# Mutating a minibinder against a Planctomycetia anti-sigma factor antagonist

Target sequence: MSSYQHFEVSESGDVSIVNFKSDRIMEADMIDELGGELIQLADTDTSKVLLDFSNIAFLSSAALSRLIVMHKHCLANTVSLKLSGMTSDIEKVFTVTRLNTLFDIHAEQAGALASF

Starting binder sequence: SEEEEEEEEIELLQFALSVLGRFLRDKDIYSIRELRKISKEVKKIIREFPKSKKLRKQAKRVLKSIDELMEEKKKQQQ

Structure prediction before any mutation:
């Protein structure tokens, strides 16, 4: 049983794969809890984390801010963070905001996994 | 429909601009080089959707914020 409320974690080799349970990440309480859970995962013995967005239809600006917090935390703790599976709408938001240059983003999970 | 698709793209761009406005408050997210690139892309949005007053007003607000942040960063690098 996963210890996380807002996502499931699976393993592929030494990579921890995050699969989000909800298709929309926009409510303040959910964002706070999810953000804390992502930091908790990064503080385990894992050194490689993949966030799979294939179930996600929408991310609020607050959710995107928590992804930046996760990114900074991973950098500080030598955790390799990759993202995959975004819809074209989400990719457009990342491109306009140039978050696509901050994060290591892959079209598909398999490509991301191969790149670790 | 084409009109429906344009409205959906305008809404997506309005959201992206609001995200950008939020992130511009953090001086450490974007370098001056990144800010120049974002400025170019925001100006393209204005040119591509000339009839959307709300999108244009929002984009101009973002451009002003970018200019102010770039000036602040240039002073710090002197």
């Amino acid at each position: 049983m996963s210890s996380y409320q807002h996502f499931e974690v699976s393993e592929s080799g030494d990579v921890s794969i995050v699969n989000f349970k909800s298709d929309r990440i926009m409510e303040a309480d959910m964002i706070d809890e999810l953000g804390g859970e992502l930091i908790q995962l990064a503080d385990t013995d894992t050194s490689k984390v993949l966030l799979d967005f294939s179930n996600i239809a929408f991310l609020s600006s607050a959710a995107l801010s928590r992804l930046i917090v996760m990114h900074k935390h991973c950098l500080a703790n030598t955790v390799s963070l990759k993202l995959s599976g975004m819809t074209s709408d989400i990719e457009k938001v990342f491109t306009v905001t140039r978050l696509n240059t901050l994060f290591d983003i892959h079209a598909e999970q398999a490509g991301a996994l191969a790149s670790f | 429909s084409e009109e429906e698709e344009e409205e959906e793209e305008i809404e997506l761009l309005q959201f992206a601009l609001s995200v950008l406005g939020r992130f511009l408050r953090d001086k450490d997210i974007y370098s001056i080089r990144e800010l120049r690139k974002i400025s170019k892309e925001v100006k393209k949005i204005i040119r591509e959707f000339p009839k959307s007053k709300k999108l244009r007003k929002q984009a101009k607000r973002v451009l002003k914020s970018i200019d102010e942040l770039m000036e602040e960063k240039k002073k710090q690098q002197q």

All structures and binding effects described here are computed predictions, and none has been measured.

## Step 1: A16L/F23Y

What does A16L/F23Y do to the starting binder, the first template for mutation?

Result: Predicted binding is greatly reduced, and the variant cannot be placed reliably on the target. In the template, A16 sits against target V93 and V96, and F23 against target L64, S65, I68 and L99. Extra bulk at the first site or a hydroxyl in the largely nonpolar second could be responsible.

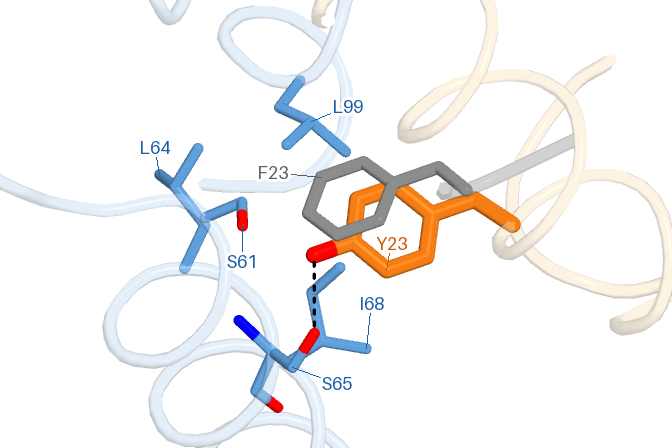
F23Y near target L64, S65, I68 and L99, with the old side chain gray, the new one orange and target residues blue. Throughout, dashed lines are the polar contacts of just the one model drawn; only those that persist from model to model count as bonds in the text.

## Step 2: F15Y

How does the binder fare with F15Y in its first helix?

Result: It is expected to be a weaker binder. The ring keeps target F58 and V93, leaves S60 and gains hydrogen bonds to the backbone of L59 and S61. Binder R22 also shifts its hydrogen bond from target S65 to S61. The new bonds may not repay the cost of fitting a longer side chain.

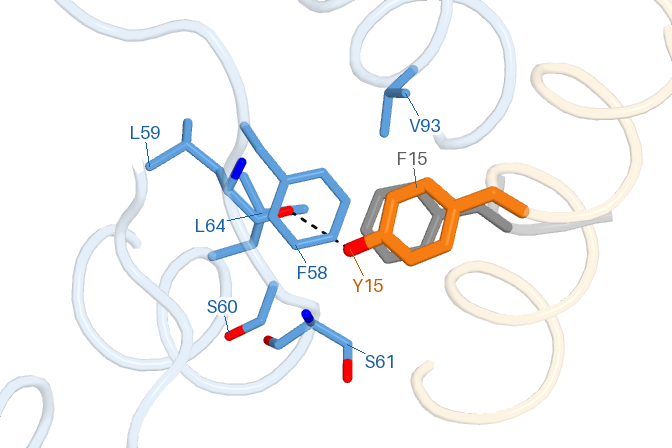
F15Y beside target F58, L59, S60, S61 and V93.

## Step 3: L20Q

What follows from the leucine-to-glutamine mutation L20Q?

Result: The mutation is predicted to be severely damaging, leaving no dependable model of the complex. Binder L20 rests against target T97, and a polar amide is probably a poor substitute for that nonpolar contact.

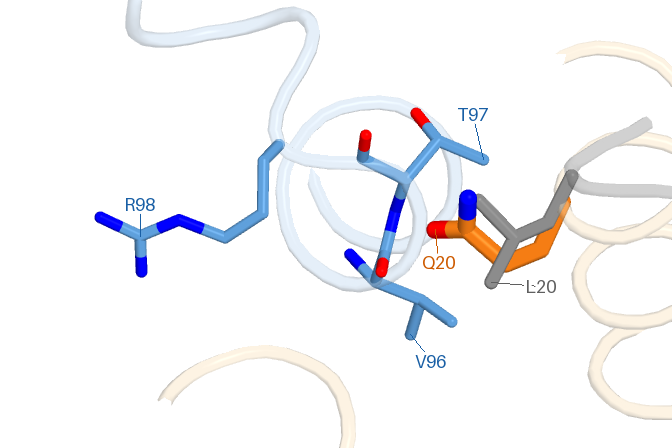
L20Q near target V96, T97 and R98.

## Step 4: L12H

How does L12H affect the first helix's contacts?

Result: The predicted effect is strongly negative. L12 spans target D89, K92 and V93, whereas histidine reaches only D89, to which it hydrogen-bonds. Binder E34 also loses its salt bridge to target R98, and binder R22 leaves target A62. The ring may fit poorly enough to disturb distant contacts.

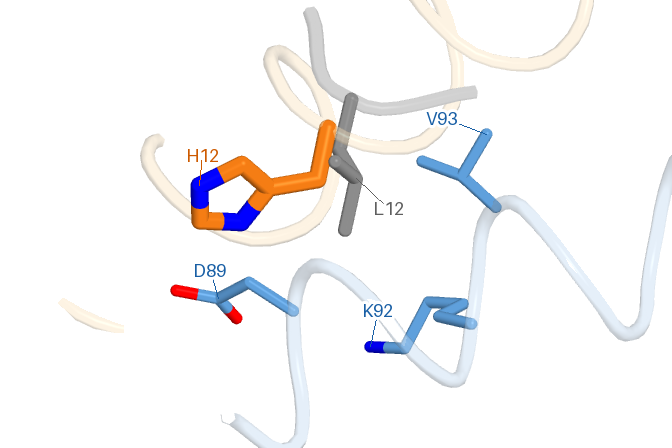
L12H with target D89, K92 and V93.

## Step 5: L12E

What happens when L12E puts a negative charge at the same position?

Result: This variant ranks far worse. The glutamate forms a salt bridge with target K92, but lies close to the negatively charged D89 and loses V93. Repulsion and the cost of shedding water plausibly outweigh the new pairing.

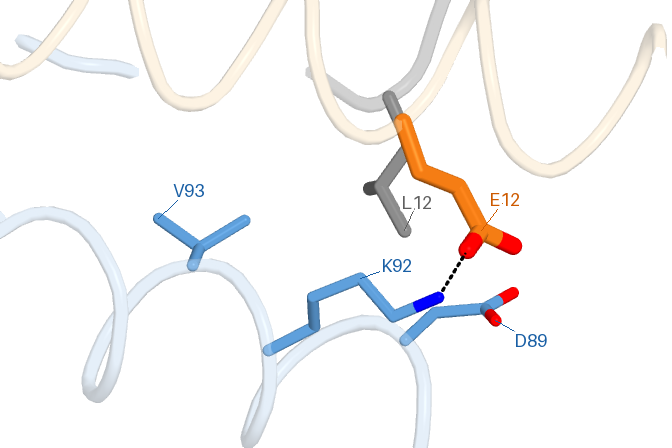
L12E among target D89, K92 and V93.

## Step 6: A16D

What does an aspartate do in the mutation A16D?

Result: Predicted binding is sharply reduced, and the binder's placement becomes uncertain. Alanine's methyl group faces target V93 and V96. A carboxylate is both larger and charged, and these valines offer nothing to replace its hydrogen bonds with water.

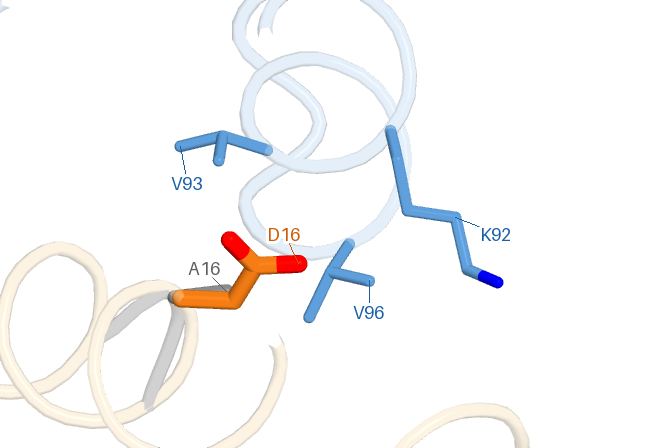
A16D, overlaid on the template's pose, near target K92, V93 and V96.

## Step 7: L13V/E34D

What comes of shortening a side chain in each helix with L13V/E34D?

Result: The pair is predicted to be damaging. Binder L13 only grazes target K92 and V96, and valine grazes just K92. Binder D34 lacks the glutamate's salt bridge to target R98 and merely brushes R98 and T101. A new contact between binder I29 and target I68 apparently does not compensate. This step alone cannot separate the two mutations.

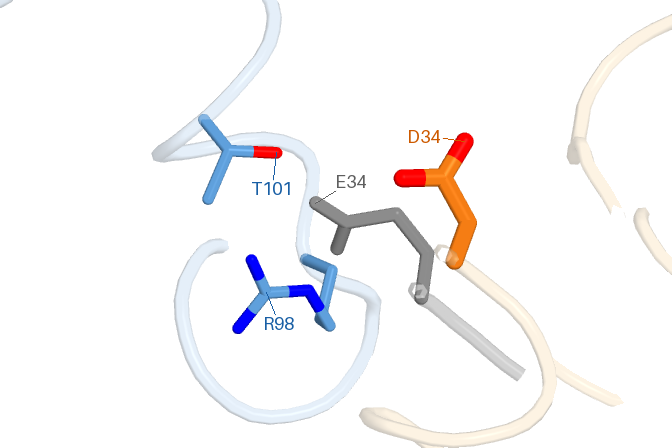
E34D beside target R98 and T101.

## Step 8: A16F

How does the aromatic substitution A16F turn out?

Result: A much weaker binder is expected, with no trustworthy bound arrangement. Phenylalanine is nonpolar like target V93 and V96, so size is the likely problem. Binder position 16 seems to lie too close to them to hold a ring.

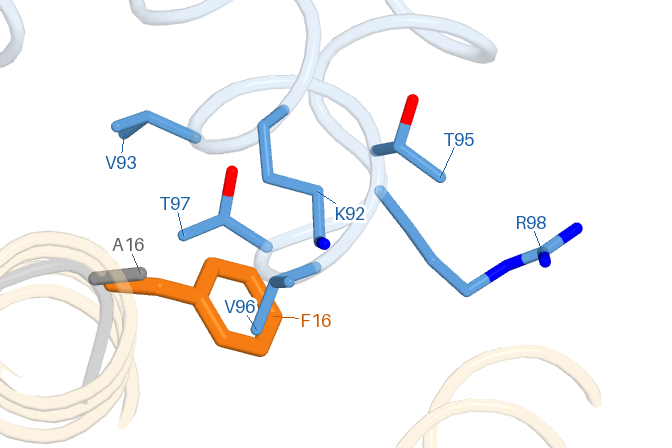
A16F, overlaid on the template's pose, near target V93, V96 and T97.

## Step 9: L20M

What is the effect of exchanging one nonpolar side chain for another with L20M?

Result: The variant ranks worse, though less drastically than L20Q. Methionine still lies against target T97, so the contacts do not explain the drop. Leucine's branched, less flexible shape may simply fit better.

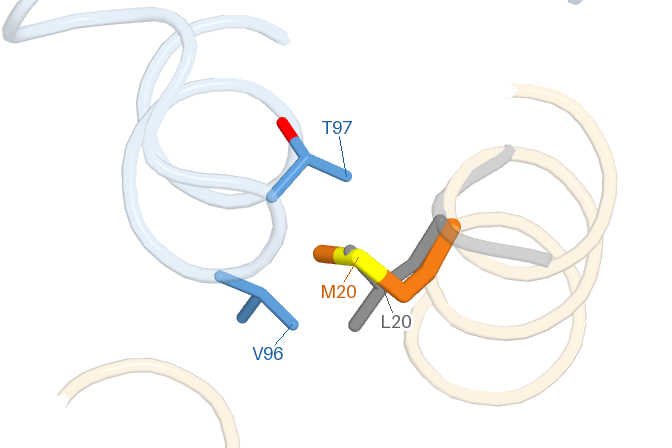
L20M next to target V96 and T97.

## Step 10: E34D

What does E34D do on its own?

Result: It is predicted to be tolerated, with no clear gain, so the template stays. Aspartate keeps the salt bridge to target R98 here, although it gives up glutamate's snug contact with that residue. This suggests that the loss in step 7 comes from L13V or from the combination.

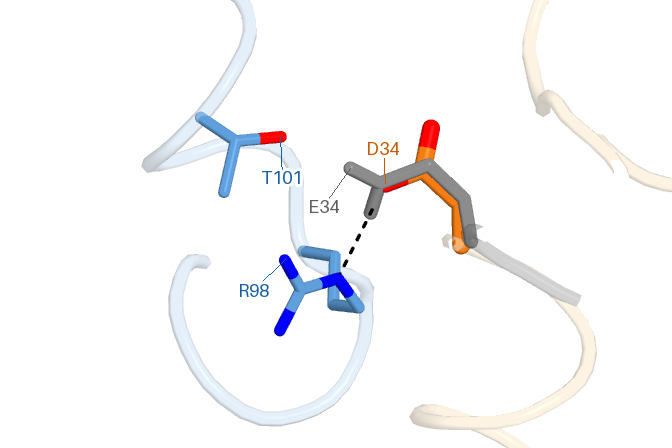
E34D with target R98 and T101.

## Step 11: V19I

How much does the extra carbon of V19I matter?

Result: The predicted effect is large and negative. Isoleucine meets the same target residues as valine: S61, L64 and T97. However, binder R22 loses target A62 and its hydrogen bond to S65, and binder F23 also leaves S65. The added bulk may wedge this end of the helix away.

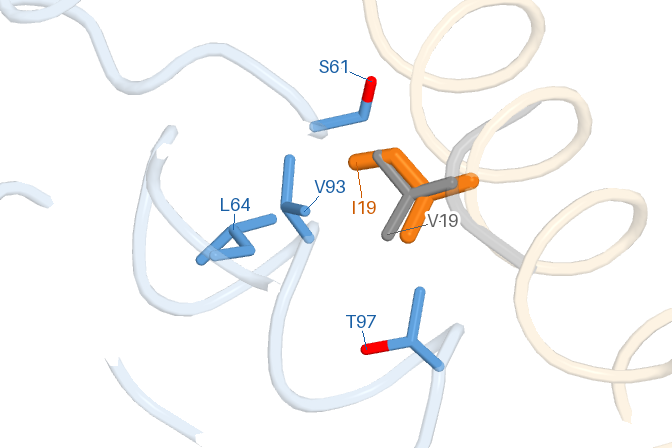
V19I among target S61, L64, V93 and T97.

## Step 12: I38A

What happens when I38A trims a side chain in the second helix?

Result: Predicted binding is improved, and this variant becomes the template. Alanine still touches target R98, while binder E34 gains contact and a hydrogen bond with target T101, and binder L13 settles against target K92. Binder R22 loses its close contacts with target S61 and A62 and its bond to S65. The smaller side chain may let the second helix seat better around R98.

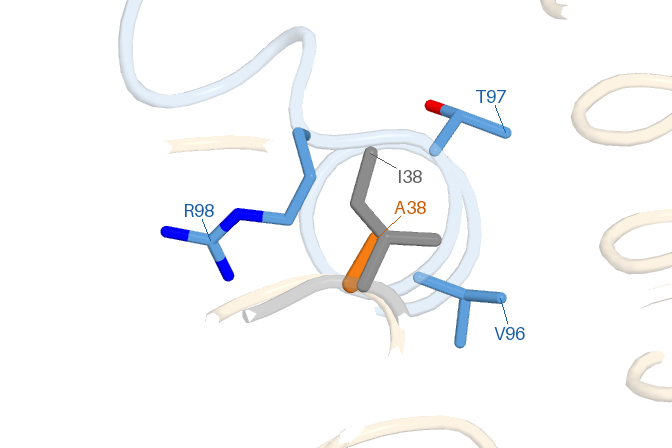
I38A near target V96, T97 and R98.

## Step 13: L12I

How does the new template respond to L12I?

Result: Predicted binding is essentially unchanged, and the mutation is not kept. Isoleucine stays against target D89 and K92 but loses V93, so that contact appears dispensable for a compact, uncharged residue.

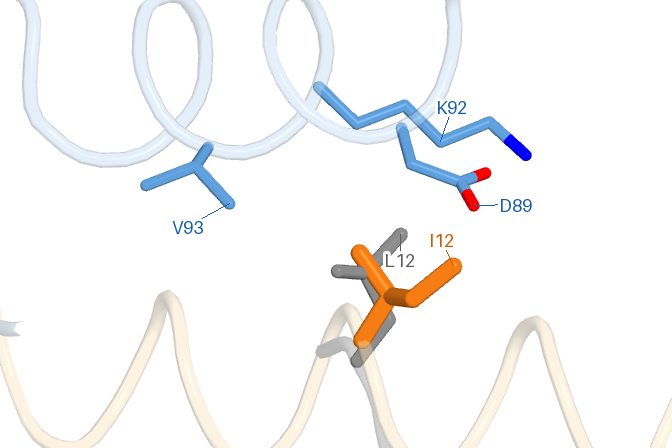
L12I beside target D89, K92 and V93.

## Step 14: Y30E

What does Y30E do in the loop between the binder's helices?

Result: The mutation is predicted to be damaging. Y30 hydrogen-bonds to the backbone of target T97 and leans on R98, while glutamate holds no lasting contact despite R98's opposite charge. Binder R22 gains hydrogen bonds to target S65 and the S61 backbone, and binder F23 trades target L64 for T97. Tyrosine's reach and hydroxyl seem to anchor the loop.

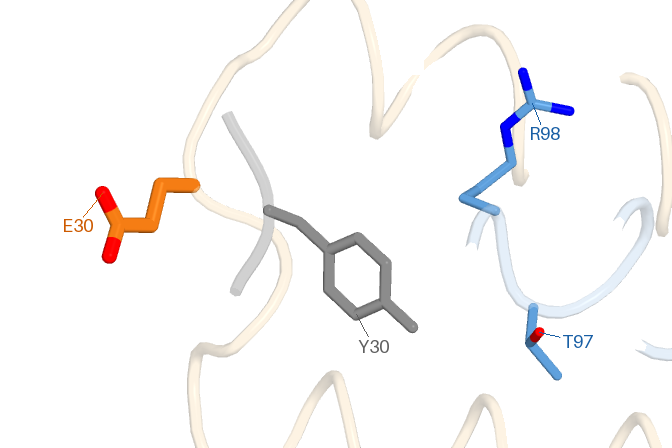
Y30E near target T97 and R98.

## Step 15: E41N

What follows when E41N removes a charge from the second helix?

Result: The variant ranks about level with the template, which is retained. Glutamate rests against target T95, and asparagine instead hydrogen-bonds to that residue's backbone. The two interactions appear to be of similar value.

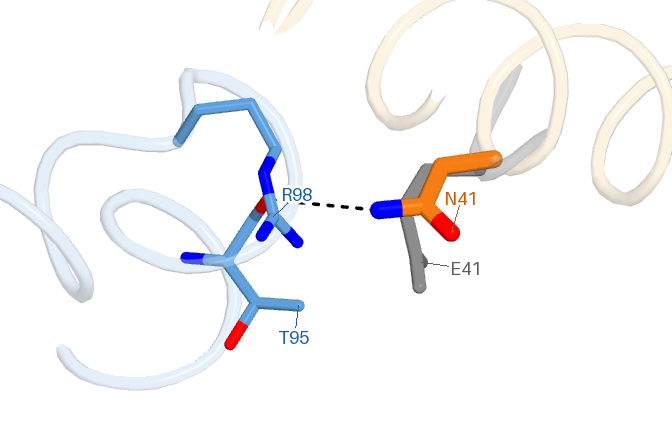
E41N with target T95 and R98.

## Step 16: L12Y/L20T

How do the paired mutations L12Y/L20T fare?

Result: The binder is expected to be far weaker. Y12 touches target D89 and V93 but not K92, which binder L13 also leaves. T20 only skims target V96 and T97, where leucine sat firmly against T97. Either a bulky ring at 12 or thinner packing at 20 could account for the loss.

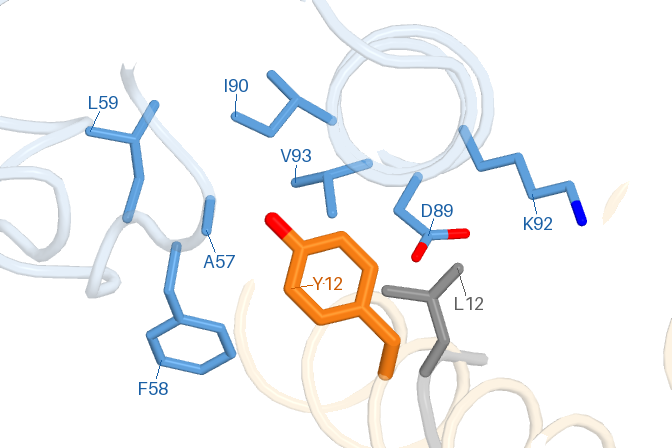
L12Y near target F58, D89, K92 and V93.

## Step 17: A16I/E34A

What is the outcome of A16I/E34A?

Result: Predicted binding is heavily reduced, and no convincing complex emerges. Isoleucine may crowd target V93 and V96, consistent with the other substitutions at binder position 16. Alanine at 34 also cannot make the salt bridge to target R98 or the hydrogen bond to T101, so both mutations may contribute.

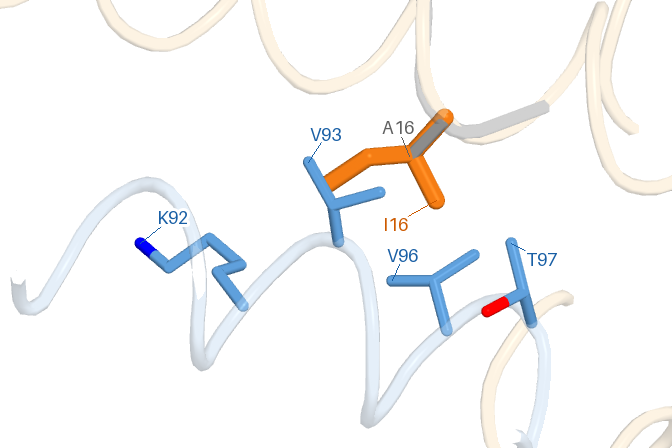
A16I, overlaid on the template's pose, near target K92, V93, V96 and T97.

## Step 18: L12T/F15H

What do two polar substitutions, L12T/F15H, do together?

Result: The pair is predicted to be advantageous and joins I38A in the template. T12 keeps target D89 and K92 but loses V93. H15 keeps target F58, gives up S60 and V93, and hydrogen-bonds to the L59 backbone. Binder E9 now lies against target K92, while binder L13 leaves it.

Tyrosine also bonds to L59 in step 2, so that bond alone is an unlikely explanation. Compact polar residues may suit this partly polar patch, but neither mutation is tested alone.

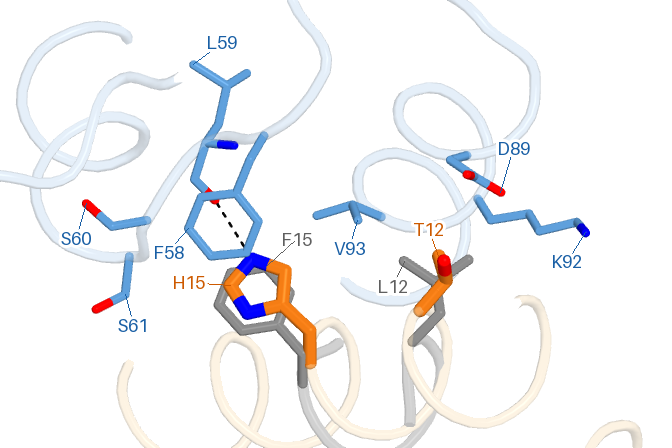
L12T/F15H with target F58, L59, D89, K92 and V93.

## Step 19: L17A/R22Q

How does L17A/R22Q change the picture?

Result: The predicted effect is strongly negative, with the binding geometry left in doubt. Binder L17 has only a glancing contact with target V96, and binder R22 hydrogen-bonds to target S61. Glutamine may not reach as far, or losing leucine may loosen the binder's own fold, but the contacts cannot settle this.

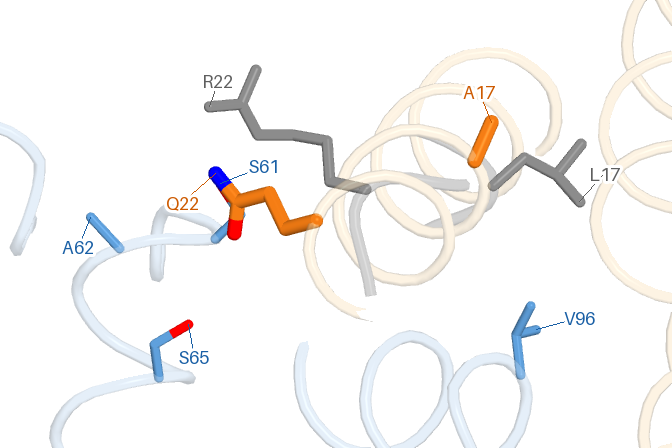
L17A/R22Q, overlaid on the template's pose, near target S61, A62, S65 and V96.

## What does this target want from a binder?

The best design carries L12T/F15H/I38A. It ranks better than the start in predicted binding, and its interface is modelled with confidence.

Final binder sequence: SEEEEEEEEIETLQHALSVLGRFLRDKDIYSIRELRKASKEVKKIIREFPKSKKLRKQAKRVLKSIDELMEEKKKQQQ

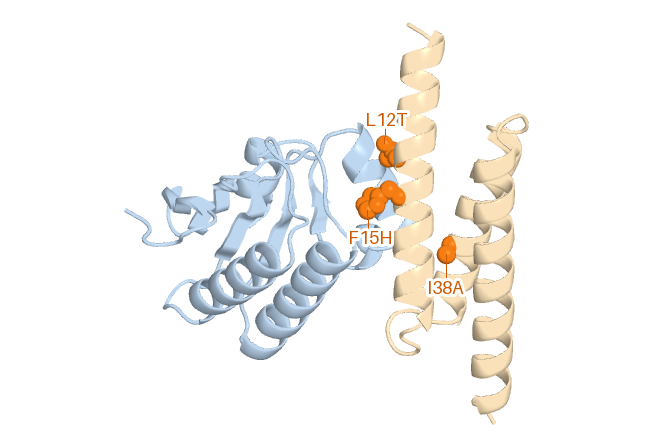
The final complex, with the target pale blue, the binder pale orange and the side chains that differ from the start as orange spheres.

The predictions favor a closely fitted nonpolar core on the binder's first helix. That means alanine at 16 against target V93 and V96, valine at 19 against S61, L64 and T97, and leucine at 20 against V96 and T97. Binder F23 covers target L64, I68 and L99, though it is never mutated alone.

Beside this core, the models prefer a compact, uncharged residue at 12 facing target D89 and K92, with threonine there and histidine at 15 the best pairing tried. Binder E9 forms a salt bridge with target K92, and binder R22 hydrogen-bonds to target S61.

Around target R98, the predictions favor tyrosine at binder position 30, an acidic residue at 34 and a small one at 38. Position 41 accepts either glutamate or asparagine.

They argue against added bulk at binder positions 16 and 19, acidic residues at 12, 16 and 30, rings at 12, tyrosine at 15 and any tested replacement for L20. A new hydrogen bond or salt bridge does not by itself improve predicted binding, and the side chain making it apparently has to fit as well.